User: The target is TetR, a bacterial regulatory protein, possibly just one domain of it, and the binder is a nanobody.

Target: MLAEIGEGVHSGSGRGRPRSEASQAAVLAATTELLKETSLRDLSIEAIARKAGVGKLTIYRWWPSKAYVALDAVMYSMRKNVVPPDTGSAERDFALHLRSVIRFYTGPVGRTFRQLLAEGQNDPEFGEVFLQRFLMPRREVIESIWKRGVDRGDIKSDLAMDTVLDLISGPMIFRLLTGHAPLSDAQADALIAGAFRGVGKEPARPTVKGKR

Starting nanobody: QVQLQESGGGLVQPGGSLRLSCAASGLTFRVYAMGWFRQAPGKEREFVAMIASGGPGTDYADSVKGRFTISRDNGKNTVYLQMDSLKPEDTAVYYCAAIRDPVISYSDPSEWDSWGQGTQVTVSS

Where is the site?

Model: It is a mostly helical surface, including the target's Glu21, Trp62, Tyr76 and Arg133, which the nanobody meets with all three CDR loops. Numbering runs sequentially along each chain, without an antibody scheme. All structures and binding changes here are computational predictions, not observations. Each step is compared with the parent sequence, the best design so far.

User: The first step is V31A, in CDR1. The binder's Val31 rests against the target's Val129, Gln132 and Arg133. What happens?

Model: The variant ranks far lower, and no reliable binding pose emerges. Alanine is probably too short to fill the space between those residues.

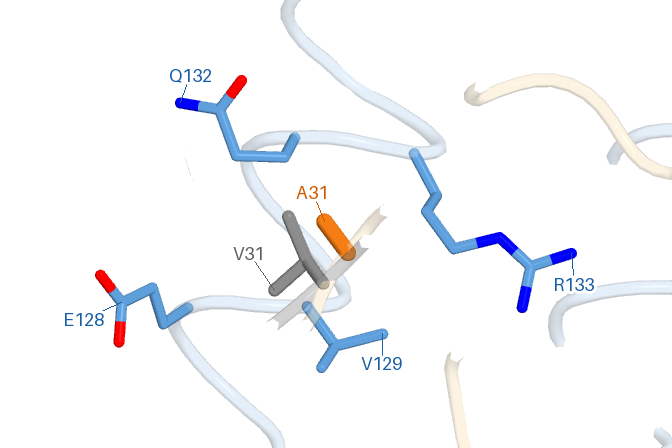
V31A near the target's Val129, Gln132 and Arg133, with the old side chain gray, the new one orange and target residues blue. The close-ups each come from a single predicted structure, whose polar contacts are dashed; only those that persist from model to model count as bonds in the text.

User: What about R100W, in CDR3? The binder's Arg100 hydrogen-bonds to the target's Gln132 and Arg133, touches Pro137 and forms a salt bridge with Glu140.

Model: The predicted effect is negative. Tryptophan lies against the target's Met75, Pro137 and Arg138, but that packing apparently cannot replace the charge pair and hydrogen bonds.

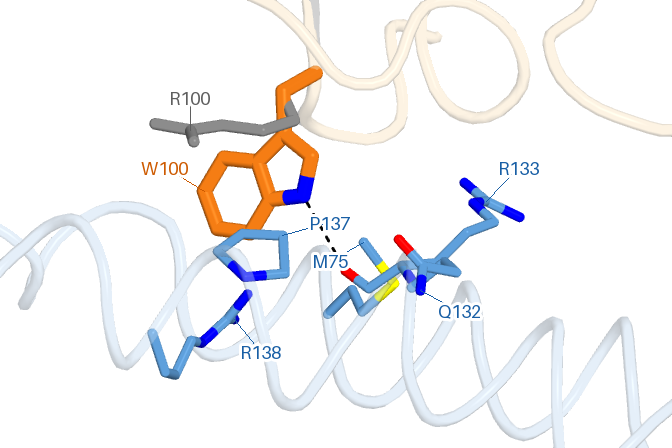
R100W near the target's Met75, Pro137 and Arg138, with the old binder laid onto the new pose.

User: And S105F, where the binder's serine only grazes the target's Glu21?

Model: This is expected to be a stronger binder and becomes the parent sequence. The ring reaches the target's Met1, Ile5, Arg17 and Glu21. The added buried surface may outweigh the loss of the binder's Arg100 contacts with the target's Gln132 and Arg133.

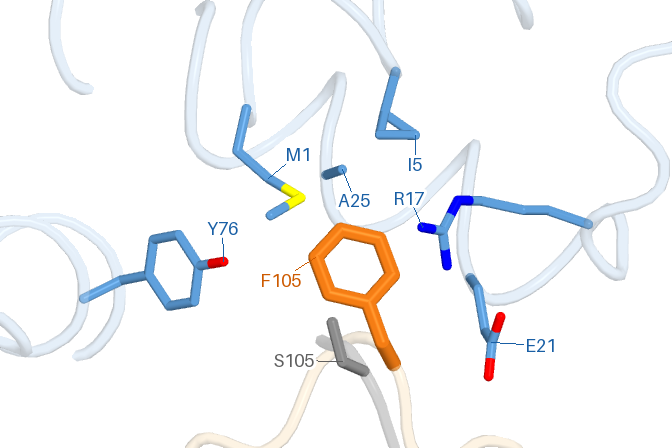
S105F near the target's Met1, Ile5, Arg17 and Glu21.

User: How does V31A fare in this background, where the valine touches the target's Gln132 and Arg133?

Model: It ranks lower. Alanine hardly reaches either residue, and the binder's Phe105 loses the target's Ile5. Valine's two extra methyl groups again seem useful.

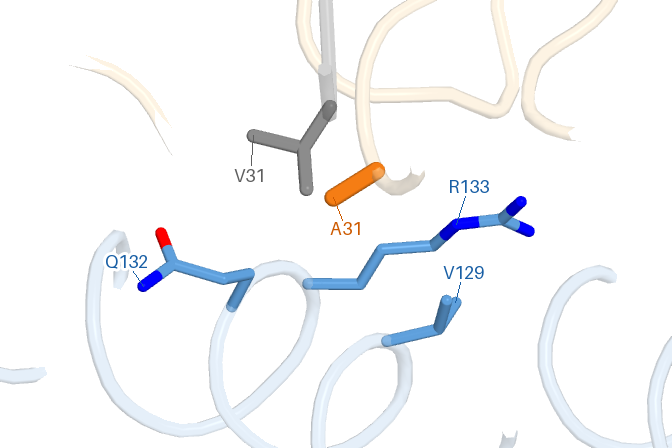
V31A beside the target's Val129, Gln132 and Arg133.

User: Next come G55E, T58F and R100T together. The binder's Gly55 skims the target's Trp62, Thr58 bonds through its backbone to the target's Arg61, and Arg100 meets the target's Pro137 and Glu140.

Model: The predicted effect is strongly negative. The glutamate and phenylalanine make only glancing contacts, and the new threonine makes no lasting one. Losing both the Arg61 bond and the Glu140 salt bridge could explain it, though no single substitution can be blamed.

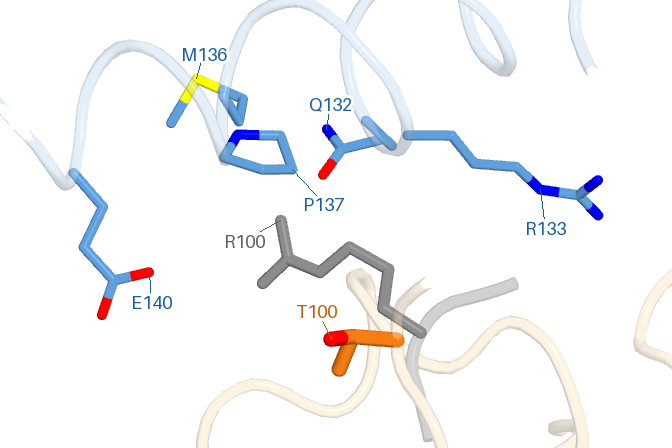
R100T near the target's Arg133, Pro137 and Glu140.

User: What does G54W do in CDR2? The glycine sits just within reach of the target's Pro64 and Arg133.

Model: It ranks higher and is carried forward. Tryptophan settles against the target's Pro64, Tyr68, Val129 and Arg133 and hydrogen-bonds to the backbone of Trp62. It appears to fill a largely nonpolar hollow that glycine leaves empty.

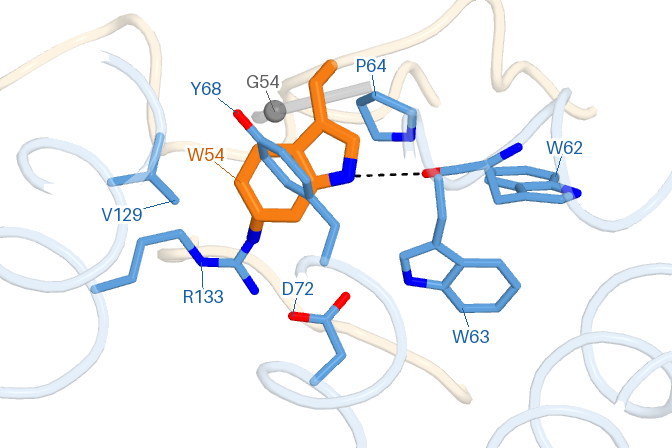
G54W among the target's Trp62, Pro64, Tyr68, Val129 and Arg133.

User: Now D101Q with F105S. The binder's Asp101 leans on the target's Arg133, and Phe105 on the target's Ile5 and Tyr76.

Model: The pair is expected to give a stronger binder, so both enter the parent sequence. Neither new side chain makes much contact, but the binder's Val31 gains packing with the target's Val129 and a backbone hydrogen bond to Arg133. Better seating of CDR1 may be the reason. The substitutions cannot be separated, though phenylalanine at 105 is evidently dispensable here.

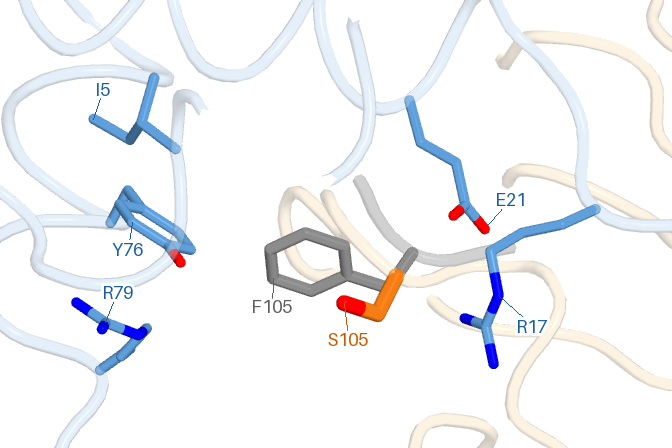
F105S near the target's Ile5, Glu21 and Tyr76.

User: What about P102Q, I104V and S107N? The binder's Pro102 contacts the target's Asp72, Met75 and Tyr76. Ile104 touches the target's Ala25, Leu28 and Tyr76, and Ser107 touches the target's Pro18 and hydrogen-bonds to Glu21.

Model: This combination ranks far lower and yields no trustworthy pose. Changing three CDR3 contact points at once may disrupt the loop's fit, but their shares are unknown.

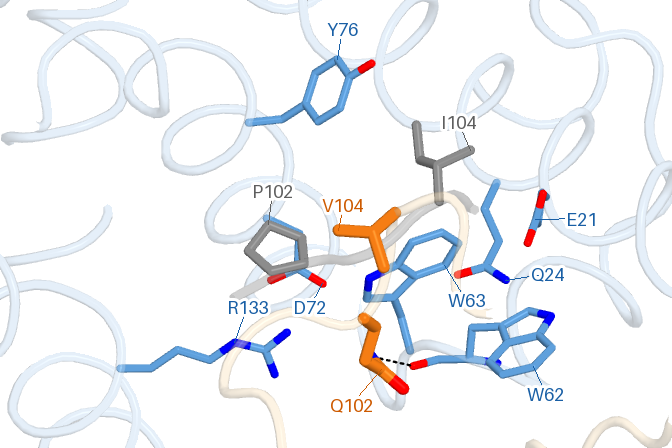
P102Q and I104V near the target's Gln24, Trp62, Asp72 and Tyr76.

User: And I99A? The binder's Ile99 has no persistent contact with the target.

Model: A weaker binder is expected. Alanine makes no steady contact either, so the interface does not explain this. Isoleucine might support the shape of CDR3 from within.

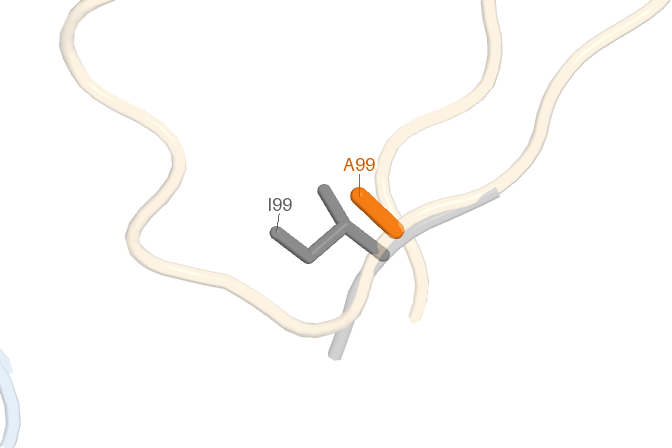
I99A, with no target residue close enough to be drawn.

User: Then W54A. The tryptophan bonds to the backbone of the target's Trp62 and touches Trp63, Pro64, Tyr68, Val129 and Arg133.

Model: The predicted effect is negative. Alanine keeps only the target's Pro64 and Tyr68, and the binder's Val31 and Ser53 lose their hydrogen bonds to the target's Arg133. The large ring probably both fills the hollow and steadies its neighbours.

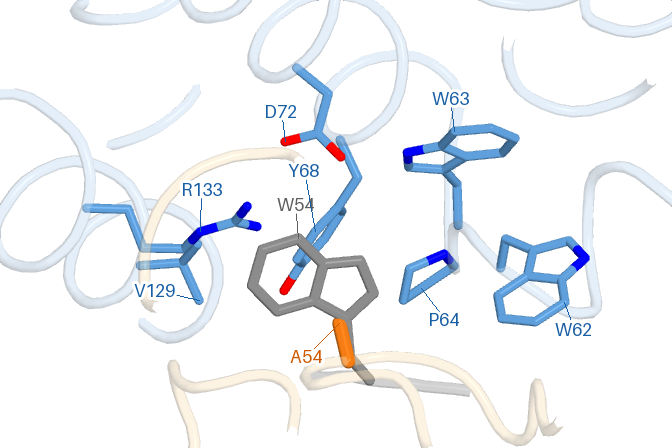
W54A among the target's Trp62, Pro64, Tyr68, Val129 and Arg133.

User: How about S107P? The serine touches the target's Pro18 and bonds to Glu21 through both backbone and side chain.

Model: It is expected to be a much weaker binder. Proline still touches Pro18, but has neither an amide hydrogen nor a hydroxyl to offer Glu21. The binder's Tyr106 also loses a backbone bond to that glutamate, suggesting that this stretch of loop is displaced.

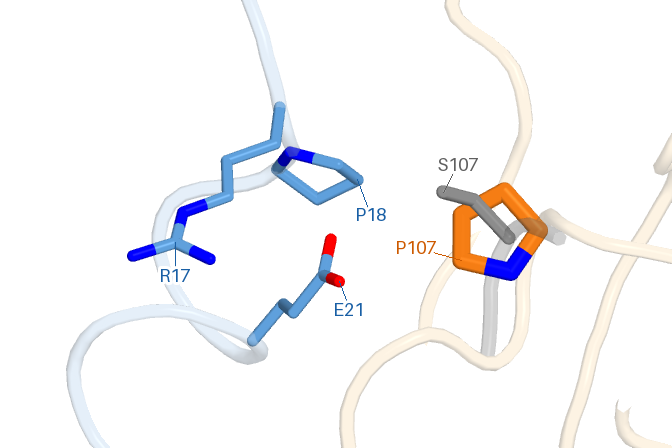
S107P beside the target's Arg17, Pro18 and Glu21.

User: The next step combines R30S, W54G and I104L. The binder's Arg30 pairs with the target's Glu125, Trp54 occupies the hollow by the target's Tyr68, and Ile104 contacts the target's Ala25, Leu28 and Tyr76.

Model: The variant ranks far lower, without a dependable pose. Removing the tryptophan is a plausible cause, given the other results at position 54, but the remaining substitutions may contribute.

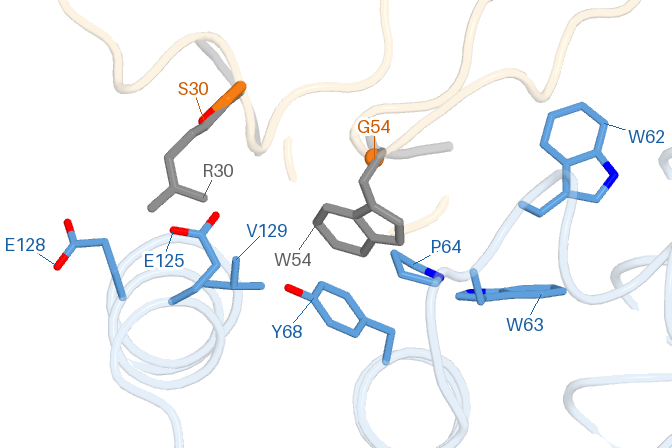
W54G and R30S near the target's Pro64, Tyr68 and Glu125, with the variant laid onto the earlier design's pose.

User: What of R30K, D59Y and Q101F? The binder's Arg30 has its salt bridge to the target's Glu125, Asp59 lies against the target's Pro18 and Ser20, and Gln101 brushes the target's Met75, Arg133 and Pro137.

Model: Together their predicted effect is strongly negative. Tyrosine contacts the target's Ser20 and Trp62, and phenylalanine meets Met75 and Pro137. However, lysine fails to keep the salt bridge, and the binder's Tyr106 loses its bond to the backbone of the target's Glu21. Those losses may outweigh the new packing.

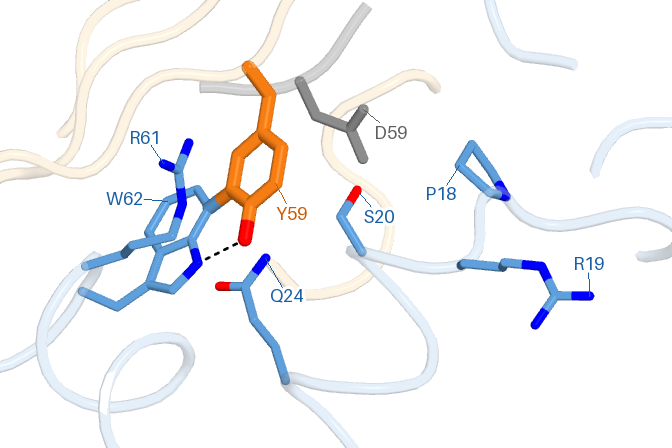
D59Y near the target's Pro18, Ser20 and Trp62.

User: And P102L alone, replacing the proline that sits against the target's Asp72, Met75 and Tyr76?

Model: That ranks far lower. Leucine meets the target's Gln24, Trp62 and Trp63 instead, while the binder's Thr58 loses its bond to the target's Arg61. Proline's compact, rigid ring likely holds CDR3 in a shape that suits this surface.

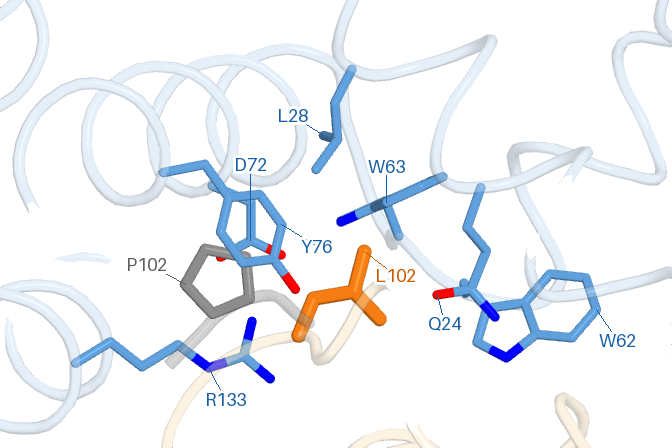
P102L near the target's Gln24, Trp62, Trp63, Asp72 and Tyr76.

User: Consider W54M, G55W and S105K. The binder's Trp54 fills its hollow, while Gly55 and Ser105 only skim the target's Arg61 and Glu21, respectively.

Model: A much weaker binder is expected. Methionine retains only the target's Val129, the new tryptophan touches Pro64, and lysine brings a positive charge near the target's Arg17. The binder's Thr28 and Val31 lose hydrogen bonds too. Poorer filling and charge repulsion could both matter.

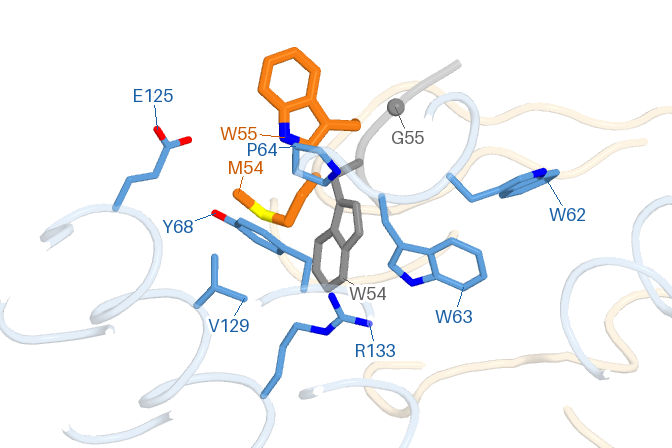
W54M and G55W near the target's Pro64, Tyr68 and Val129.

User: What happens with G57S? The glycine makes a backbone-to-backbone hydrogen bond with the target's Arg61.

Model: The predicted effect is strongly negative, even though serine touches and hydrogen-bonds to the target's Arg61 and Trp62. The binder's Pro56 loses the target's Arg61, and Val31 loses its bond to the target's Arg133. Perhaps this turn needs backbone angles that glycine adopts most easily.

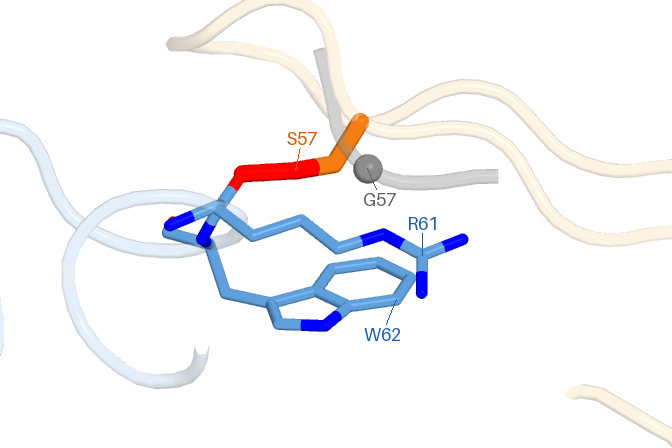
G57S beside the target's Arg61 and Trp62.

User: Now Q101W, I104L and P109L. The binder's Gln101 lightly touches the target's Met75, Arg133 and Pro137. Ile104 rests on the target's Ala25, Leu28 and Tyr76, and Pro109 has no steady contact.

Model: This ranks higher, and all three join the parent sequence. Tryptophan spreads across the target's Met75, Met78, Arg79 and Lys80, Leu104 keeps the target's Ala25 and Tyr76, and Leu109 stays uninvolved. The binder's Glu111 and Asp113 gain a backbone hydrogen bond and a salt bridge, respectively, with the target's Lys80, while some bonds to Glu21 disappear. The broader CDR3 footprint may explain the gain, though no substitution is isolated.

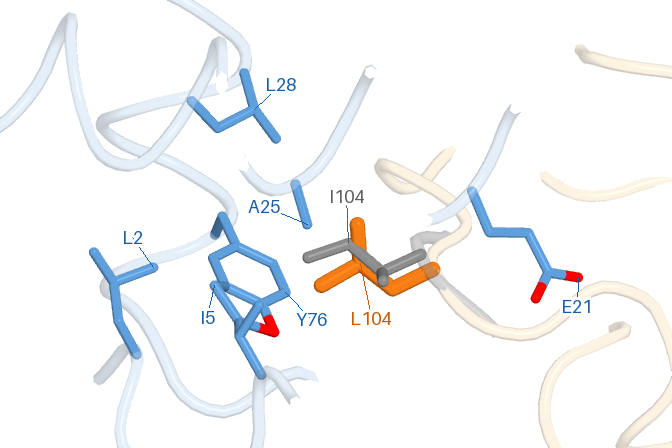
I104L near the target's Ala25, Leu28 and Tyr76.

User: And P56E, D59T and P102V? The binder's Pro56 touches the target's Arg61, Asp59 hydrogen-bonds to the target's Ser20, and Pro102 contacts the target's Asp72, Met75 and Tyr76.

Model: The result is expected to be a much weaker binder. Glutamate makes a backbone bond with Arg61, threonine keeps one bond to Ser20, and valine misses Met75. The binder's Trp101 also loses the target's Met78. Removing two prolines may loosen both loops, but the cause is uncertain.

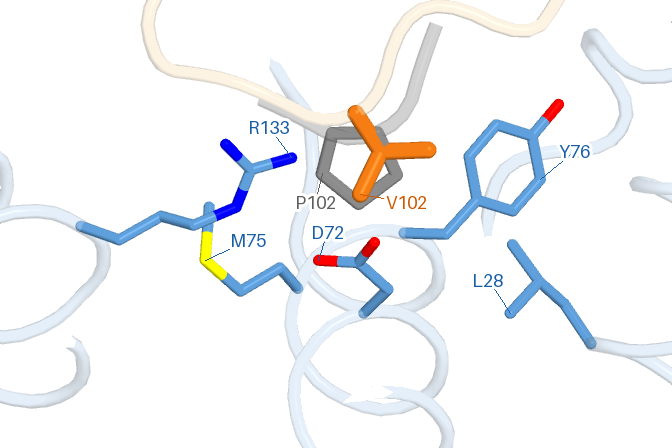
P102V near the target's Asp72, Met75 and Tyr76.

User: Which design is best overall?

Model: The one carrying G54W, D101W, I104L and P109L relative to the start. It ranks far higher than the starting nanobody, and its interface is predicted with confidence.

Final nanobody: QVQLQESGGGLVQPGGSLRLSCAASGLTFRVYAMGWFRQAPGKEREFVAMIASWGPGTDYADSVKGRFTISRDNGKNTVYLQMDSLKPEDTAVYYCAAIRWPVLSYSDLSEWDSWGQGTQVTVSS

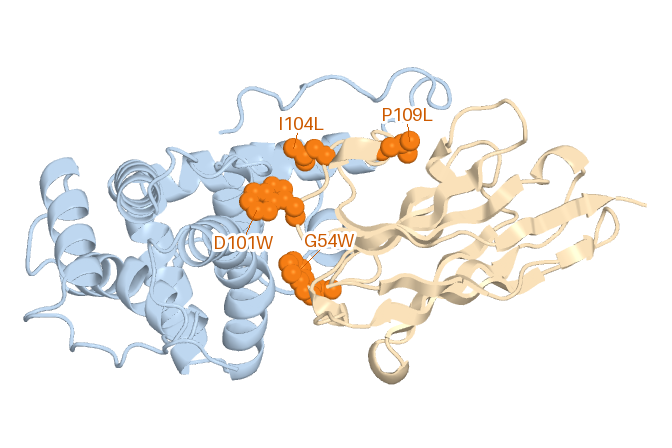
The final complex, with the target pale blue, the binder pale orange and side chains that differ from the start as orange spheres.

User: So what does this target want from a binder?

Model: The predictions favor a large aromatic side chain at binder position 54, filling the hollow by the target's Pro64, Tyr68 and Val129. They also favor valine at 31 against the target's Gln132 and Arg133, and arginine at 100 opposite the target's Glu140. Tryptophan at 101 and leucine at 104 cover the target's surface around Met75 and Tyr76, though their support comes from a combined step.

The binder's Gly57, Pro102 and Ser107 are best kept, apparently for loop shape and polar bonds, as is Ile99 despite its lack of target contact. The predictions argue against shrinking positions 31 or 54, adding a side chain at 57, or putting proline at 107. Extra contacts offer no guarantee when they come at the cost of existing ones.